Interviewer: What surface does the binder cover on our target, a globin domain-containing protein from Pteriomorphia?

The target is: MGNKTPGKTKVGKENLNMYLTPRQRLLVQANLDDLKDDLSDLGLVVFVRFFEVQPKLKVLFPKIVRINDQNELELGTDIEMLRKHATIVMHSLAAAIESLDESEALNSVLLEVGRQHVKRNVKSKIILRLWPALSYGLESYLKEKYTKESSTAWKKVFFYIVKQMKVGMMASDSEEEATTSSY

The starting 90-residue minibinder is: MSERDYLNEYVRTVGDIFDLTPEEEERIRRFFAAEGMAHYYTPVDTPEDVREELELQLKYLDEDEPVSEEDAEFKRRFREELYREFRRRQ

Designer: It covers helices and loops where lysines and arginines surround hydrophobic patches. All structures and outcomes here come from computed predictions, not measurements.

Interviewer: What do the binder swaps T13S, F18Q and F74V do to the strength of the complex?

Designer: They are predicted to strengthen it, making this mutant the current lead. The pose shifts: in the binder's first helix, S13 hydrogen-bonds to target H85, and E3 reaches target H91. Q18 gives up phenylalanine's packing on target P62, K63 and M81, while V74 loses target K156. This mutant alone cannot apportion credit.

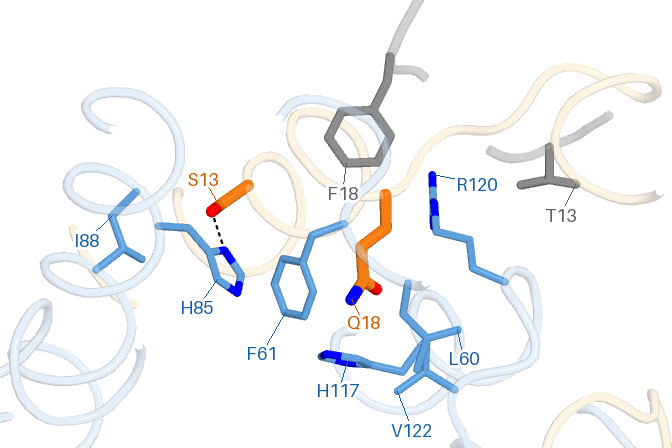
F18Q and T13S near target F61, H85 and I88, with the old binder overlaid on the new pose, old side chains gray, new ones orange and target residues blue. The close-ups each come from a single predicted structure, whose polar contacts are dashed; the text goes by what most predictions agree on, which may be fewer bonds.

Interviewer: With V67D, is binding increased, decreased or unchanged?

Designer: Essentially unchanged in the prediction, so the lead stays. This loop residue gains a hydrogen bond to target Q24 but puts negative charge beside target E149, effects that may cancel.

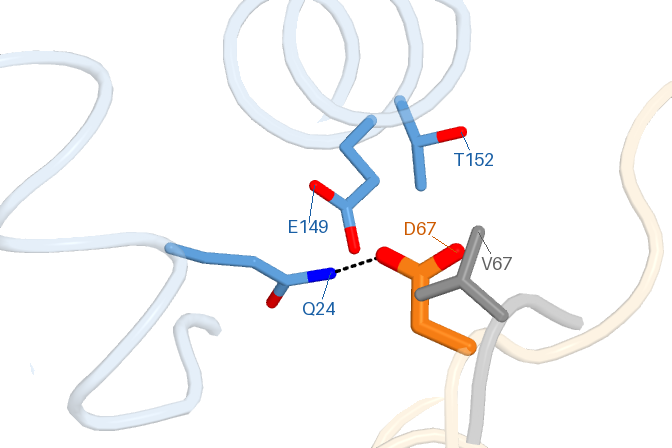
V67D with target Q24, E149 and T152.

Interviewer: How does Q18F alter recognition of the target?

Designer: Predicted recognition worsens sharply. Both side chains only graze the target, but the pose shifts and binder E3 loses target H91 and A95. This reversal isolates position 18, suggesting that glutamine helps by favoring the first helix's placement.

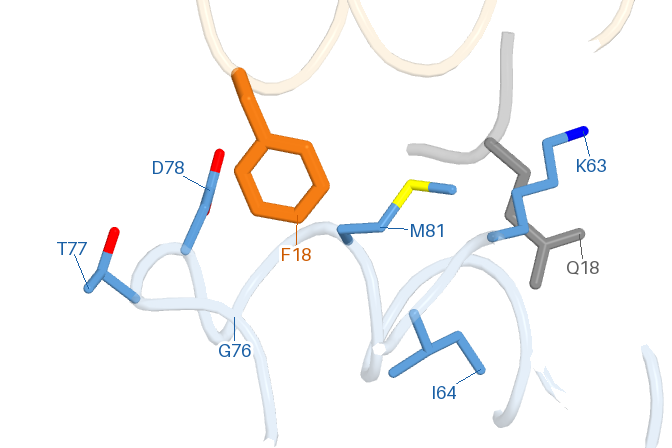
Q18F overlaid near target K63, I64 and M81.

Interviewer: Is I28F a better binder than the current lead?

Designer: No, it is predicted to be far poorer. This second-helix residue trades target V59 for P62, V65 and I67, while binder V14, I17 and F31 lose contacts. The larger ring may disturb its neighbors' fit.

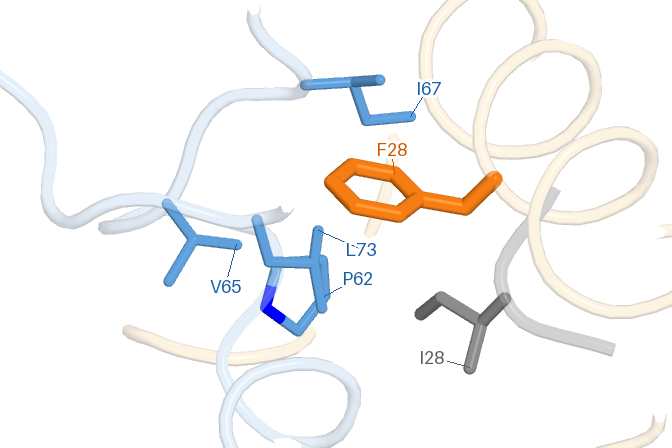
I28F overlaid near target P62, V65 and I67.

Interviewer: Where does E3P with H39P belong: stronger, weaker or no change?

Designer: Much weaker, as modelled. P3 loses the glutamate's hydrogen bond to target H91 and its packing, whereas loop residue P39 keeps its backbone bond to target K123. That points toward position 3, though either proline could strain the backbone.

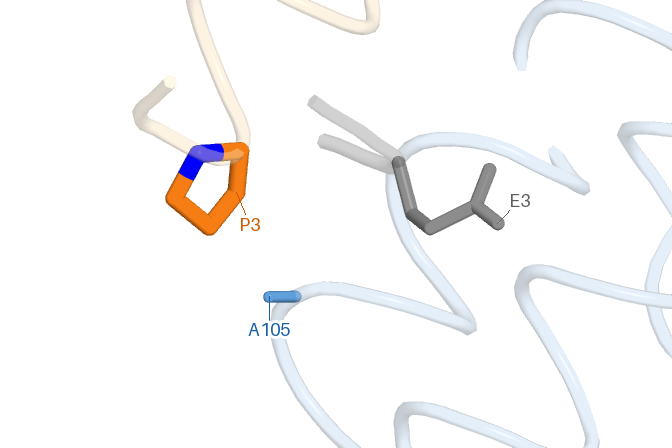
E3P overlaid near target A105.

Interviewer: What does I17L do to the complex's strength?

Designer: Nothing notable is predicted. Leucine keeps the first helix against target F61, M81 and H85, though it loses L82. A similar hydrophobic shape seems sufficient.

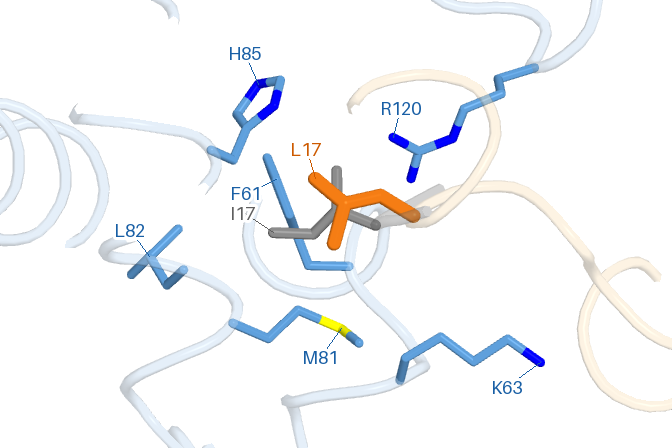
I17L with target F61, M81, L82 and H85.

Interviewer: How would you classify binding with Y40D, V44D and L56Q?

Designer: Decreased, by prediction. In the binder's loop, D40 gains a salt bridge to target K125 but loses packing on L57 and a hydrogen bond to R129. D44 adds a backbone bond to target K123, and third-helix Q56 lets go of target L128 and R129. The new polar contacts may not repay the lost packing.

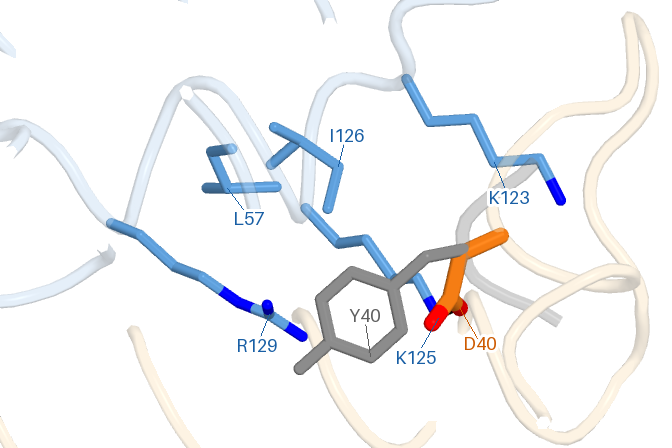
Y40D with target L57, K125 and R129.

Interviewer: How do L56D and E63D affect recognition?

Designer: Modelled recognition is about the same. D56 replaces packing with a salt bridge to target R129, while the shorter D63 loses its bridge to target K155. Gains and losses may balance, and neither swap is kept.

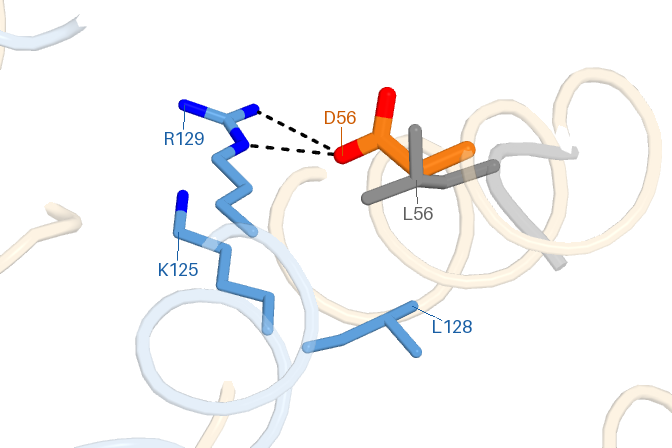
L56D with target K125, L128 and R129.

Interviewer: Does E52H bind better than the current lead?

Designer: No, it is expected to bind more poorly. The third-helix glutamate pairs with target K125 and R129, whereas histidine finds no stable partner. Being mostly neutral, it probably suits this positive patch less well.

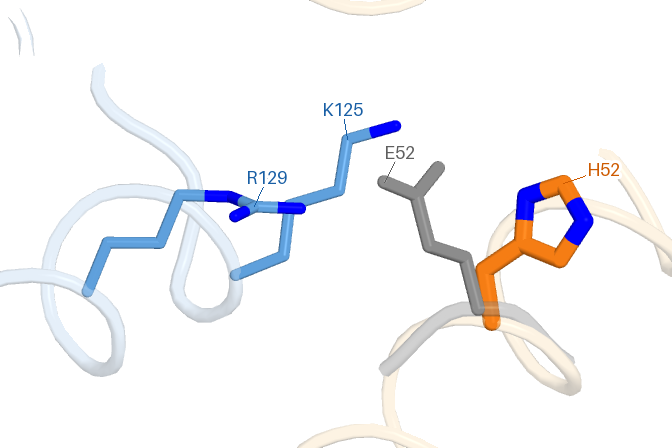
E52H with target K125 and R129.

Interviewer: Is V14Y with F78W stronger, weaker or no different?

Designer: No real change is predicted. Y14 retains target Q116 and R120 but loses H117, and fourth-helix W78 still lies against target Y19, K156 and F159. The extra bulk seems tolerated without benefit.

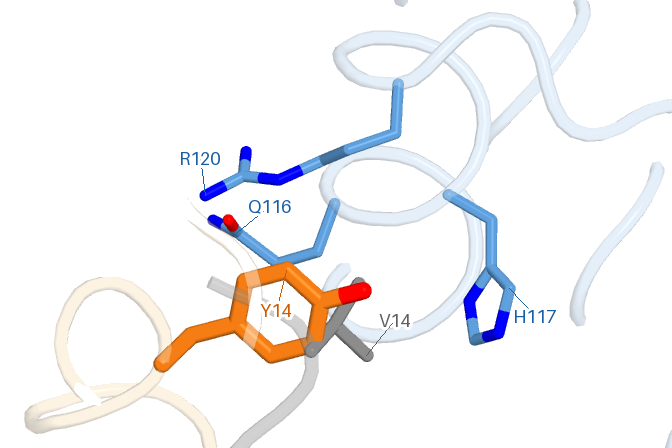
V14Y overlaid near target Q116, H117 and R120.

Interviewer: What do V11A and V74F do to the strength of the complex?

Designer: They strengthen it in the prediction, and this mutant becomes the current lead. The smaller A11 keeps target E112 and V113 while releasing Q116. Restored F74 reaches target K156 as well as Y19, plausibly laying its ring along the lysine's carbon chain. Either swap, or both, could be responsible.

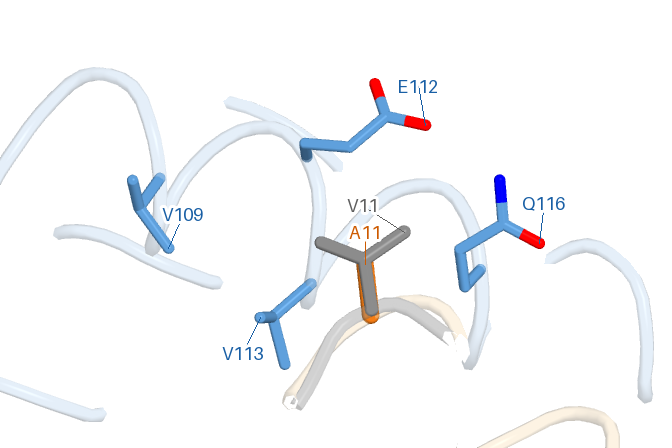
V11A with target E112, V113 and Q116.

Interviewer: Do L20Y, F32V and D71Q leave binding increased, decreased or unchanged?

Designer: Computed binding is decreased. Y20 still rests on target P62, but second-helix V32 loses target L57 and L60. Fourth-helix Q71 exchanges a salt bridge with target K156 for a hydrogen bond. Lost packing and lost charge could both matter.

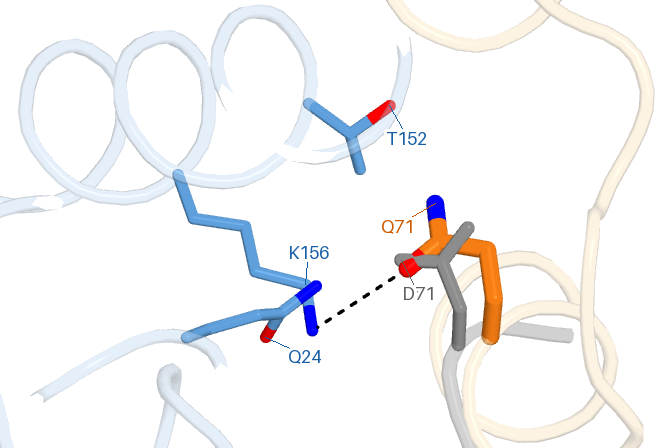
D71Q with target Q24, T152 and K156.

Interviewer: How does recognition respond to S13N, E35W and T42E?

Designer: It is predicted to worsen. N13 loses target H85 and I88. Second-helix W35 adds packing against target V59 and L73 but forfeits the salt bridge to K56, and loop residue E42 keeps only its backbone bond to target K123. Each swap removes a polar interaction, so the cost may be shared.

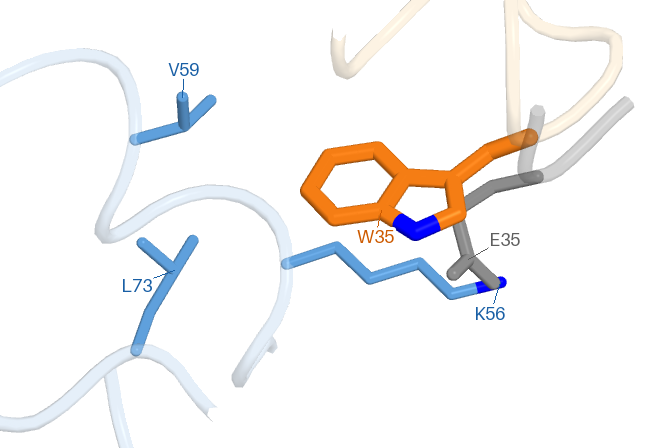
E35W with target K56, V59 and L73.

Interviewer: Is L20A a better binder than the current lead?

Designer: Yes, it is predicted to be better, and it takes over as lead. Leucine and alanine both touch target P62 from the loop after the binder's first helix, so the contacts don't explain the gain.

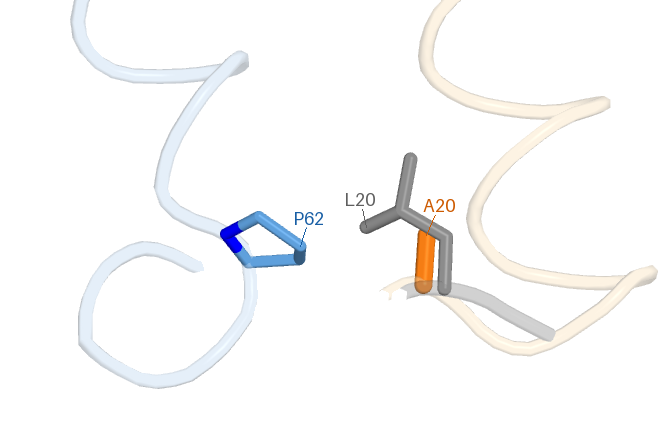
L20A with target P62.

Interviewer: Would you sort Y60K as stronger, weaker or no change?

Designer: Weaker, as modelled. The third-helix tyrosine nestles among target L128, W131, P132, K155 and F159, and hydrogen-bonds to the L128 backbone. Lysine loses that bond and packs against only W131 and F159, probably filling the site less well than a ring.

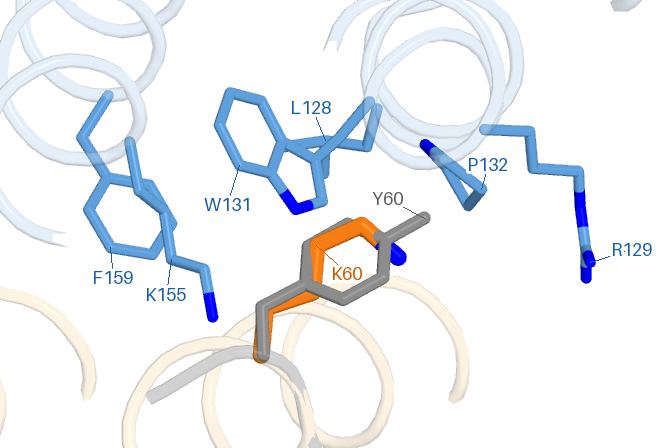
Y60K with target L128, W131, P132 and F159.

Interviewer: What do H39F and Y60W do to the complex's strength?

Designer: They are expected to weaken it. W60 preserves the aromatic packing but loses the bond to target L128, while F39 loses hydrogen bonds to target K123 and K125. Tyrosine's hydroxyl may matter, though this pair cannot isolate it.

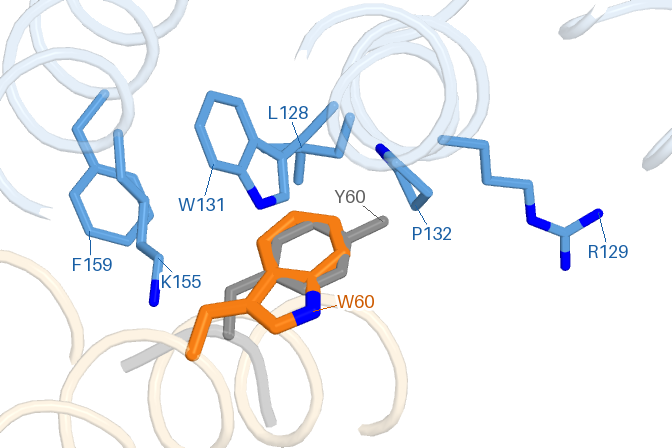
Y60W with target L128, W131, K155 and F159.

Interviewer: How would you classify binding with V14N, R27L and L56R?

Designer: Greatly decreased in the prediction, with no reliable pose from which to read new contacts. In the lead, V14 touches target Q116 and H117, R27 pairs with target D69, and L56 lies against target L128 and R129. Arginine at 56 might repel R129, but that is conjecture.

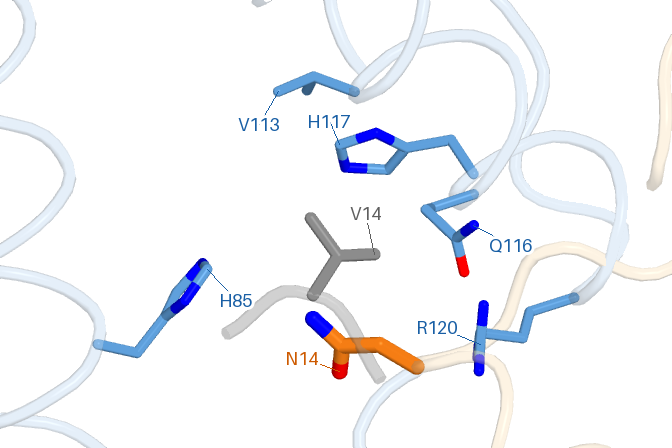
V14N laid onto the earlier pose, near target Q116, H117 and R120.

Interviewer: Which design is best overall?

Designer: The lead carrying V11A, T13S, F18Q and L20A, with position 74 back to phenylalanine. It is predicted to bind far better than the start, and its interface is modelled with confidence.

Its sequence is: MSERDYLNEYARSVGDIQDATPEEEERIRRFFAAEGMAHYYTPVDTPEDVREELELQLKYLDEDEPVSEEDAEFKRRFREELYREFRRRQ

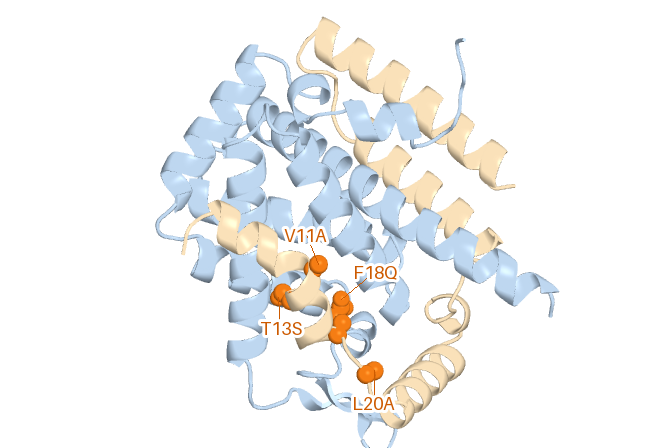
The final complex, with the target pale blue, the binder pale orange and side chains that differ from the start as orange spheres.

Interviewer: What does this target want from a binder?

Designer: The predictions favor a first helix lying along target H85, I88 and H91, with binder E3 and S13 supplying hydrogen bonds and isoleucine or leucine at 17. Single swaps support glutamine over phenylalanine at binder position 18, alanine over leucine at 20, and isoleucine over phenylalanine at 28. They also support glutamate at 52, facing target K125, and tyrosine at 60, against target W131 and F159.

Evidence for binder E3, A11, S13, F32, Y40 and F74 is less direct because it comes from grouped swaps. Overall, the predictions favor keeping aromatic rings on the hydrophobic patches and acids opposite the target's lysines. They argue against phenylalanine at binder positions 18 or 28, prolines at 3 and 39 together, and trading broad packing for charge at 60.